# Side-chain requirements of a minibinder against an archaeal IclR-type helix-turn-helix protein

The site on this target, an archaeal HTH IclR-type domain-containing protein, mixes two kinds of chemistry. A helix presents serine, arginine, glutamine, histidine and aspartate alongside a tyrosine, while the neighbouring strands carry aromatic, aliphatic and lysine side chains. A binder must cover the nonpolar surface without burying polar groups that have no partner.

Target sequence: MQQLISGRKIEDDSRKDAILEVISDKYCRAILENSMEKPKSAMEISAETKIPISTVYRRLQTLHDNKLLGISGSISEDGKKYFLYKSRIKAIATSFNGGNIEVEVVPNIS

Starting binder, 86 residues: QSAFEMSEKEKRGNFEVLREVVEEYMKGGDANKVLERAAFFLYLAREEEAYQMVVDLFKEYGLGDILAEFRRRYGDSVADVLKYYQ

A model of the two together, with the target as the first chain:
């Protein structure tokens, strides 16, 4: 079993379950990976991951409600404001030993 | 705070997702998904016109009971919804 050196252990069972559910979803994983390096709009995420935009919108809510995604604002060239999304995590480690689930997360500080 | 208003395209897209969630509820889905999606839409939209859009949508589908529960849980204004997310 390998622990992440800078990982934070999740103690709350409901949060462990939420993180496991999120990570089990391929769309959530793709969105997190795509938004780790810089904040991106929902349209950028959809175009780059090839996930349909309506699916992206649903998963952005799921990720945000589980505190895995940050939301910030930006101003487009025409002066309109829009949201940018960035993963709050860089890595997740999970293990199942002796009937116990362990979950660790590495914060995304970039 | 109005600094992060959604663009009209993003607002329309997020509203259409809310409509889809309402339609799923009408086919036997989970009322909490409707309530939570509506709150998230308003959290992003940040304008009182969007609250009326949610009210109108619930009325369009005959969801007076869902609207009543939404008001009880999240309040009667966008300001109330934003406090829920604090």
């Amino acid at each position: 079993m390998q622990q992440l050196i800078s990982g934070r252990k999740i103690e709350d069972d409901s949060r462990k379950d939420a993180i496991l559910e999120v990570i089990s979803d391929k769309y959530c994983r793709a969105i997190l990976e795509n938004s780790m390096e810089k904040p991106k709009s929902a349209m950028e995420i959809s175009a780059e991951t090839k996930i349909p935009i309506s699916t992206v919108y649903r998963r952005l809510q799921t990720l945000h409600d589980n505190k895995l995604l940050g939301i910030s604002g930006s101003i487009s060239e025409d002066g309109k404001k829009y949201f940018l999304y960035k993963s709050r995590i860089k890595a997740i480690a999970t293990s199942f030993n002796g009937g116990n689930i362990e979950v660790e997360v590495v914060p995304n500080i970039s | 705070q109005s600094a992060f208003e959604m663009s009209e395209k993003e607002k329309r897209g997020n509203f259409e997702v809310l409509r889809e969630v309402v339609e799923e509820y009408m086919k036997g889905g989970d009322a909490n998904k409707v309530l939570e999606r509506a709150a998230f839409f308003l959290y992003l939209a940040r304008e009182e016109e969007a609250y009326q859009m949610v009210v109108d949508l619930f009325k369009e589908y005959g969801l007076g009971d869902i609207l009543a529960e939404f008001r009880r849980r999240y309040g009667d204004s966008v300001a109330d919804v934003l406090k829920y997310y604090q």

All structures and effects on binding are computed, as none of these binders has been made or assayed. In the starting model, the binder's first helix lies against target Ser54, Tyr57 and Arg58, its second helix meets target Gln61, His64 and Ile71, and its N-terminal loop runs beside target Lys81 and Phe83. Each variant is built from, and compared with, the best design so far.

## The binder helices around target Tyr57

The first variant has glutamine in place of Arg37, a residue of the binder's second helix that hydrogen-bonds to target Gln61 and to the backbone of target Tyr57. It ranks worse, and the starting design stands. No reliable pose is obtained; in this sequence, glutamine may fail to make up for the arginine's hydrogen bonds.

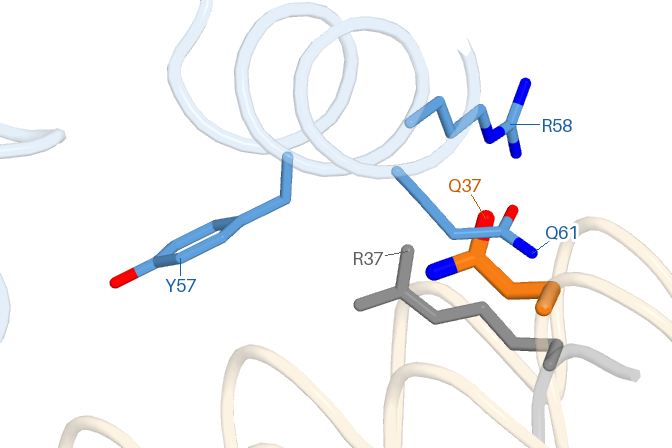
Glutamine (orange) in place of binder Arg37 (gray), with target Tyr57, Arg58 and Gln61 in blue. Throughout, dashed lines are the polar contacts of just the one model drawn; the discussion ignores those that don't recur across predictions.

Threonine in place of binder Arg37 alters the same links to target Tyr57 and Gln61. This variant ranks far worse, and its position on the target is uncertain. Threonine is probably too short to span the gap, and its β-branched side chain is generally unfavourable in a helix.

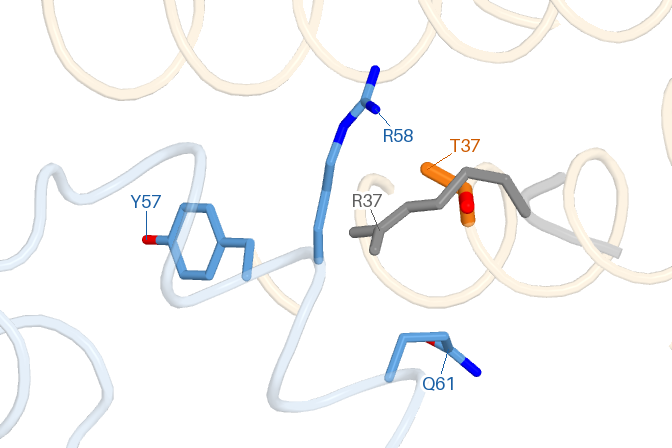
Threonine in place of binder Arg37, with target Tyr57, Arg58 and Gln61.

On the binder's first helix, Val17 rests against target Ser54, Tyr57 and Arg58. Glutamine in place of Val17 ranks far worse. The complex cannot be modelled with confidence, but a longer, polar side chain plausibly has too little room where the two helices meet.

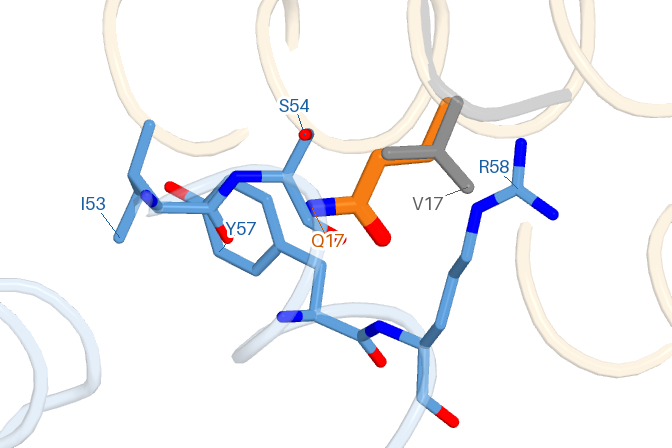
Glutamine in place of binder Val17, laid onto the earlier design's pose, with target Ile53, Ser54, Tyr57 and Arg58.

Isoleucine in place of Glu10, also on the binder's first helix, replaces a hydrogen-bond partner of target Tyr85. The result ranks far worse and has no dependable pose. Isoleucine's side chain cannot accept a hydrogen bond, so the loss of polar character is a likely cost.

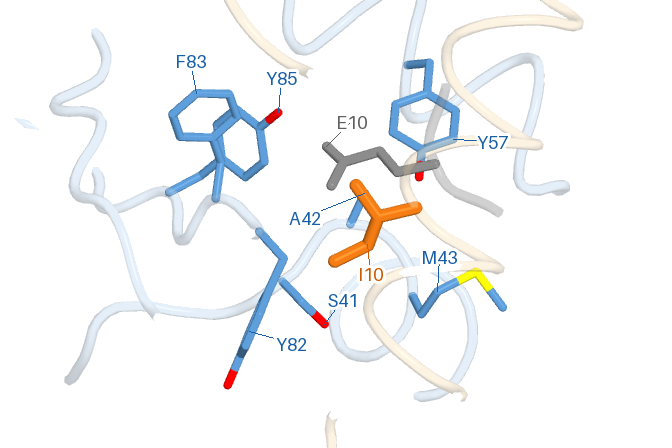
Isoleucine in place of binder Glu10, with nearby target residues including Met43, Tyr57, Phe83 and Tyr85.

The adjacent binder residue, Lys9, only grazes target Met43 and Tyr57. With glutamate in place of Lys9, the variant ranks far better and becomes the best design so far. Glu9 lies against target Met43, a modest contact that hardly explains so large a gain. The charge reversal may also suit a site bearing arginine and lysines, although Glu9 forms no salt bridge to them.

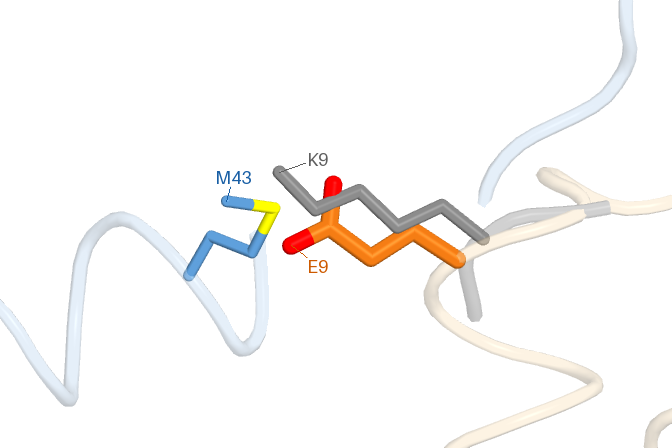
Glutamate in place of binder Lys9, with target Met43.

Alanine in place of binder Val17 trims the side chain facing target Ser54, Tyr57 and Arg58. It ranks better and is carried forward with Glu9. Ala17 still touches Ser54 and Arg58, and contacts shift elsewhere: binder Phe4 gains target Tyr82, binder Glu5 gains target Lys80, and binder Met6 moves from target Phe83 to Tyr57. Binder Tyr43 and Tyr85 both lose target His64. Taken with the glutamine result, this suggests that a small residue here lets the binder seat more favourably.

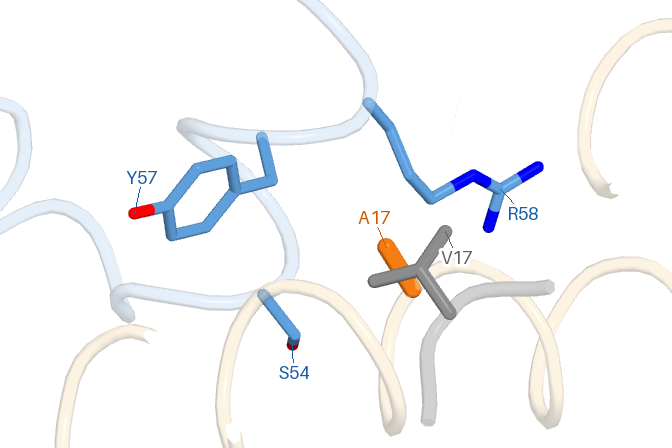
Alanine in place of binder Val17, with target Ser54, Tyr57 and Arg58.

Leu44, on the binder's second helix, now contacts the rings of target Tyr57 and Phe83. Isoleucine in place of Leu44 ranks far worse, leaving the binding geometry unresolved. Because the two residues are isomers, shape is the likely cause: branching next to the backbone may fit these rings, or the helix itself, less well.

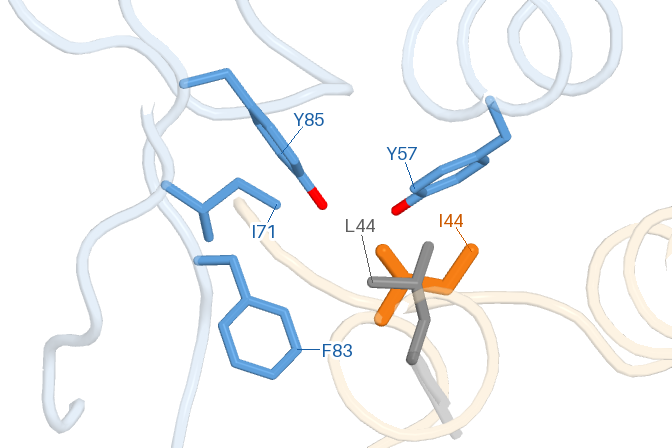
Isoleucine in place of binder Leu44, with target Tyr57, Ile71, Phe83 and Tyr85.

Tyrosine in place of Gly13 adds a ring where the binder's first helix makes only glancing contact with target Ile53, Ser54 and Tyr57. The variant ranks far worse. No trustworthy pose emerges, and the probable reason is crowding, since a glycine with little contact need not have room beside it for a large side chain.

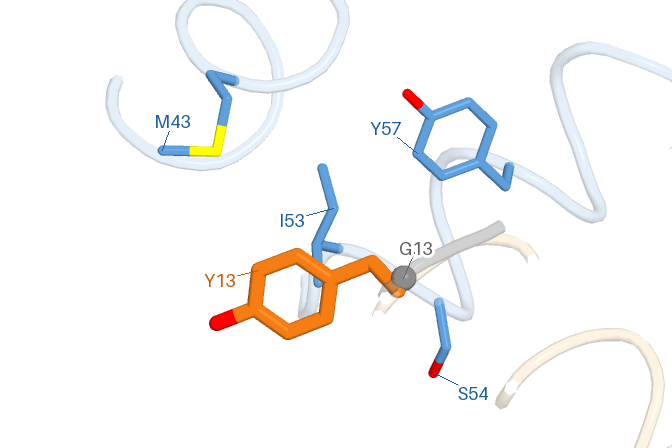
Tyrosine in place of binder Gly13, laid onto the earlier design's pose, with target Met43, Ile53, Ser54 and Tyr57.

## The second helix opposite target Gln61 and His64

Binder Glu36 makes a backbone hydrogen bond with target Gln61. Lysine in place of Glu36 leaves the ranking about the same and is not kept. The bond persists, as expected for a main-chain interaction, while binder Phe40 loses contact with target His64 at no evident net cost.

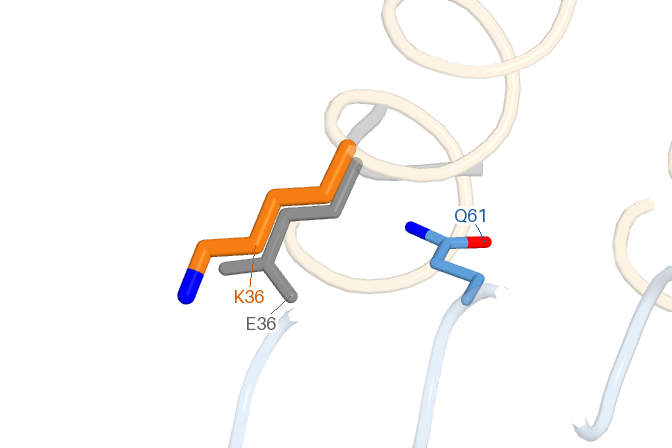
Lysine in place of binder Glu36, with target Gln61.

Glutamine in place of binder Arg37 is next applied to the design carrying Glu9 and Ala17, where the arginine still bonds to target Gln61 and the Tyr57 backbone. Here it ranks far better, giving a new best design so far. Gln37 nestles against target Arg58 and Gln61. Binder Ala17 gains target Tyr57 and binder Tyr85 regains target His64, while binder Glu10 leaves Tyr57 and binder Glu36 loses its backbone bond. Since the same mutation ranks worse in the starting design, its value depends on Glu9, Ala17 or both. Perhaps the smaller residue at position 17 allows an approach that suits glutamine's reach.

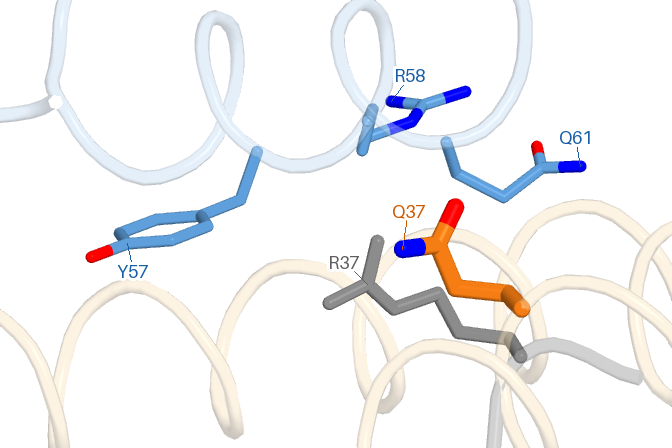
Glutamine in place of binder Arg37, with target Tyr57, Arg58 and Gln61.

Serine in place of binder Phe40 removes a ring that spans target Leu60, Gln61, His64 and Ile71. This ranks far worse, and the binder cannot be placed reliably. A small hydroxyl side chain presumably leaves most of that patch uncovered.

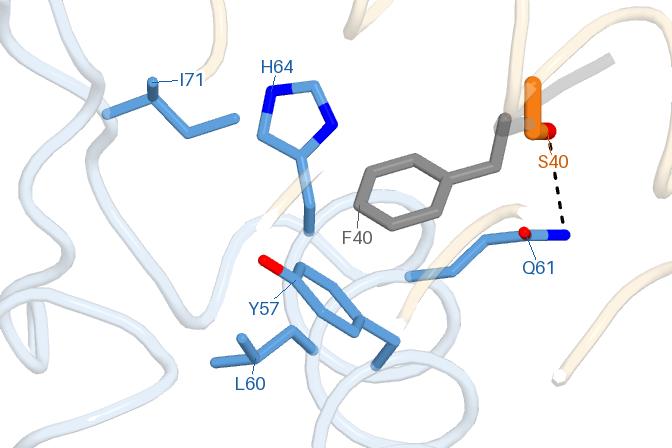
Serine in place of binder Phe40, with target Tyr57, Leu60, Gln61, His64 and Ile71.

Binder Glu36 now sits near the like charge of target Asp65. In this setting, lysine in place of Glu36 ranks about level with the best design so far, and glutamate stays. Lys36 touches Asp65 and forms a salt bridge with it. The pair may gain little because water already stabilizes exposed charges and a flexible lysine must be held still.

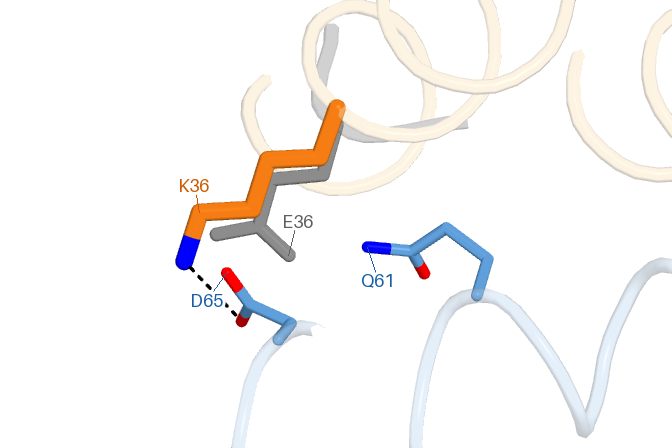
Lysine in place of binder Glu36, with target Gln61 and Asp65.

Methionine in place of binder Tyr43 exchanges a ring lying against target Ile71 for a flexible chain. The ranking hardly moves, and tyrosine is retained. The methionine only brushes target His64, Ile71 and Phe83, which suggests that the ring's own contact contributes little.

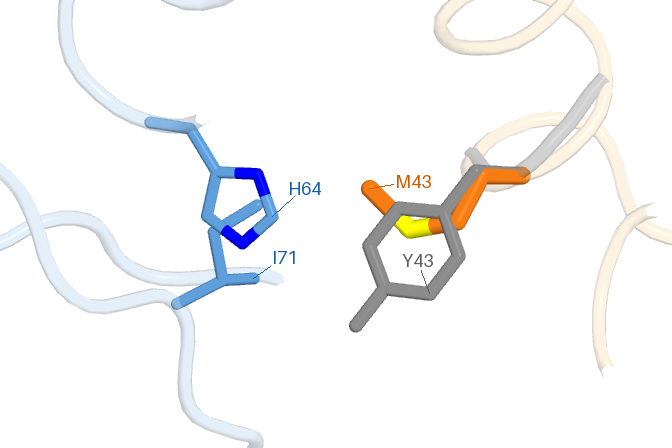
Methionine in place of binder Tyr43, with target His64 and Ile71.

## Acidic residues along the first helix

Glutamine in place of binder Glu9 neutralizes the side chain beside target Met43. The variant ranks about the same, so Glu9 remains. Gln9 preserves the Met43 contact. A negative charge therefore seems unnecessary, and the earlier gain more likely reflects removal of the lysine or a better fit against the methionine.

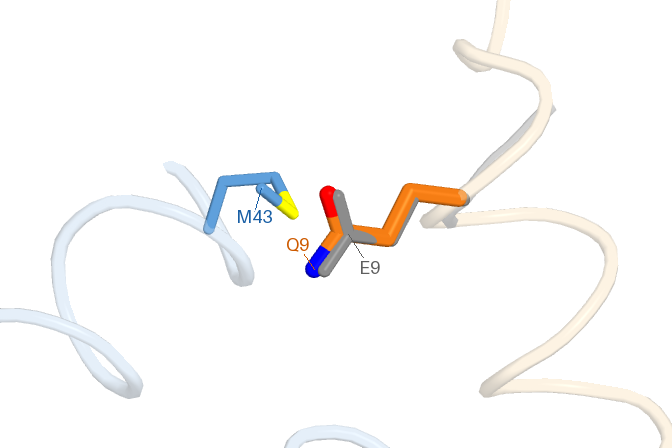
Glutamine in place of binder Glu9, with target Met43.

Binder Glu20 hydrogen-bonds to target Ser54 and lies along target Arg58 in a salt bridge. Aspartate in place of Glu20 makes no clear difference to the ranking and is not adopted. The shorter side chain scarcely reaches either partner, while binder Tyr85 gains a hydrogen bond to target Asp65. That bond may compensate, or binder Glu24, which also pairs with Arg58, may be enough.

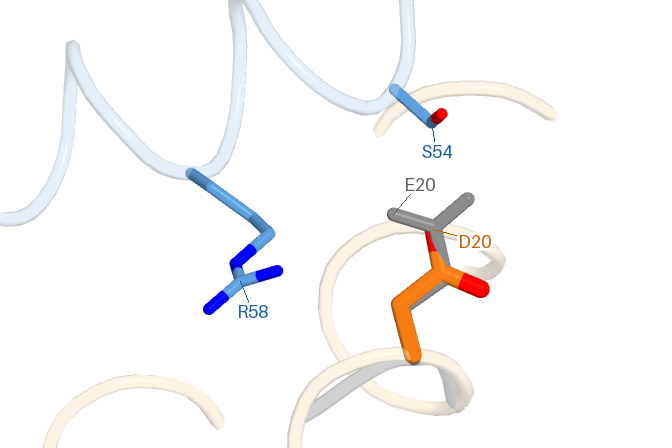
Aspartate in place of binder Glu20, with target Ser54 and Arg58.

One turn away, aspartate in place of binder Glu16 shortens a side chain that leans on target Ser54. It ranks essentially level, and glutamate is kept. Asp16 has only marginal contact with the serine, so this interaction appears to be peripheral.

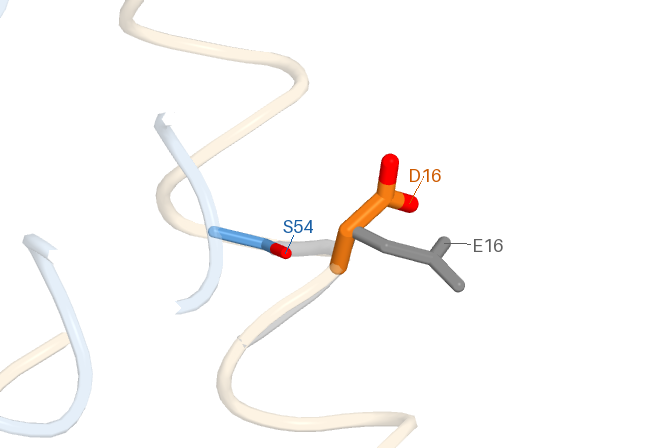
Aspartate in place of binder Glu16, with target Ser54.

## Aromatic residues facing target Ile71

Tyrosine in place of binder Phe40 adds a hydroxyl to the ring that covers target Leu60, Gln61, His64 and Ile71. The variant ranks far worse. Tyr40 keeps the first three contacts and hydrogen-bonds to His64, but it loses Ile71, and binder Tyr85 parts from His64. As with serine, poorer coverage of the nonpolar patch is the likely cost, and the new hydrogen bond does not appear to repay it.

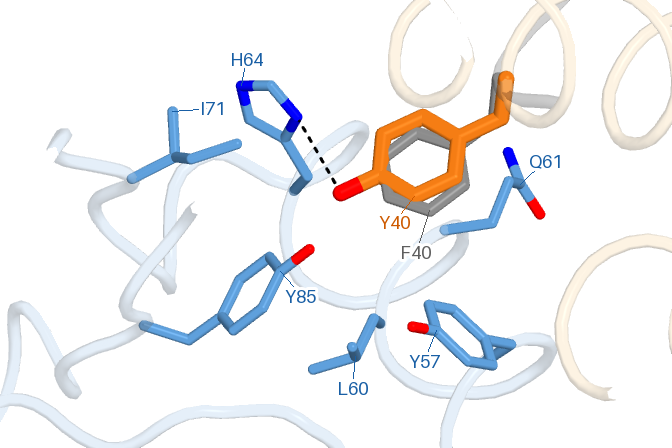
Tyrosine in place of binder Phe40, with target Tyr57, Leu60, Gln61, His64, Ile71 and Tyr85.

Binder Gln37 lies against target Arg58 and Gln61. Asparagine in place of Gln37, shorter by one methylene, ranks far worse. Asn37 touches Gln61 and hydrogen-bonds to it but no longer reaches Arg58. Together with the threonine result, this points to a minimum side-chain length at this position.

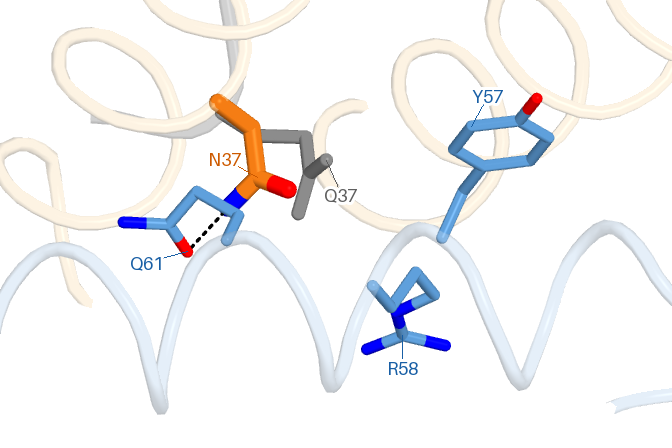
Asparagine in place of binder Gln37, with target Tyr57, Arg58 and Gln61.

Isoleucine in place of binder Tyr43 puts a branched aliphatic group where the ring meets target Ile71. It ranks worse. Ile43 makes only faint contact with target His64 and Phe83, and binder Phe4, Glu20 and Phe40 lose their packing against target Tyr82, Arg58 and Ile71, respectively. Since methionine is tolerated, the penalty may come from β-branching that shifts the binder, more than from loss of the ring.

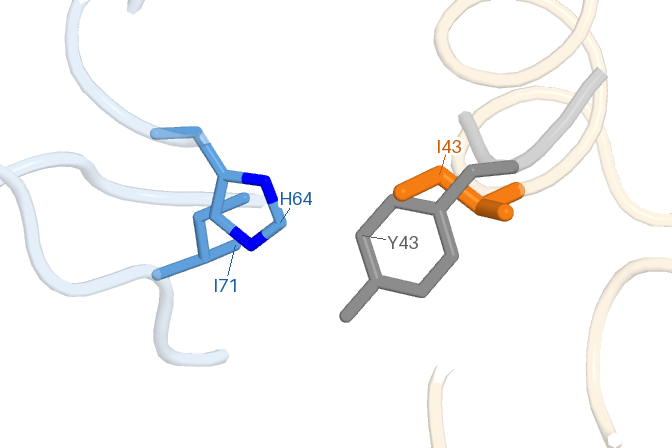
Isoleucine in place of binder Tyr43, with target His64 and Ile71.

## The interface as a whole

The best design overall carries glutamate in place of Lys9, alanine in place of Val17 and glutamine in place of Arg37. It ranks far better than the starting design, and its interface is predicted with confidence.

Final binder sequence: QSAFEMSEEEKRGNFEALREVVEEYMKGGDANKVLEQAAFFLYLAREEEAYQMVVDLFKEYGLGDILAEFRRRYGDSVADVLKYYQ

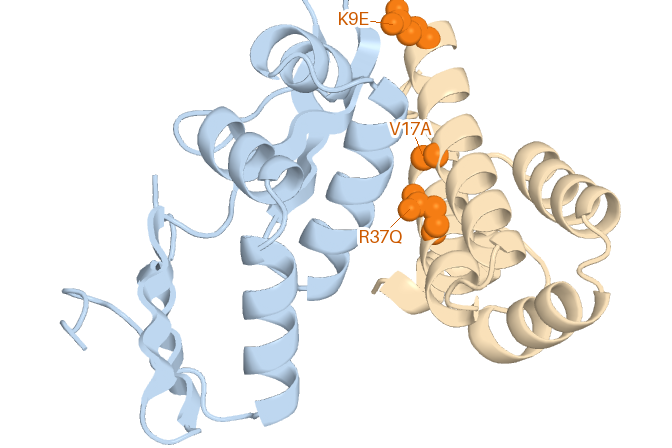
The whole final complex, with the target in pale blue, the binder in pale orange and the side chains that differ from the start as orange spheres.

The predictions favor precisely shaped nonpolar residues on the binder's second helix: phenylalanine at position 40, over target Leu60, His64 and Ile71, and leucine at 44, against target Tyr57 and Phe83. On the first helix they favor small residues facing target Ser54 and Tyr57, with glycine at 13 and alanine at 17, as well as glutamate at 10 and glutamate or glutamine at 9, beside target Met43. With Glu9 and Ala17 present, glutamine is preferred at binder position 37, where it reaches both target Arg58 and Gln61.

Binder positions 16, 20 and 36 tolerate the changes tried, and 43 accepts methionine. The choices to avoid are lysine at 9, bulk at 13 or 17, short side chains at 37, serine or tyrosine at 40, and isoleucine at 10, 43 or 44. At this site, predicted binding appears to depend more on close steric fit than on an added hydrogen bond or salt bridge.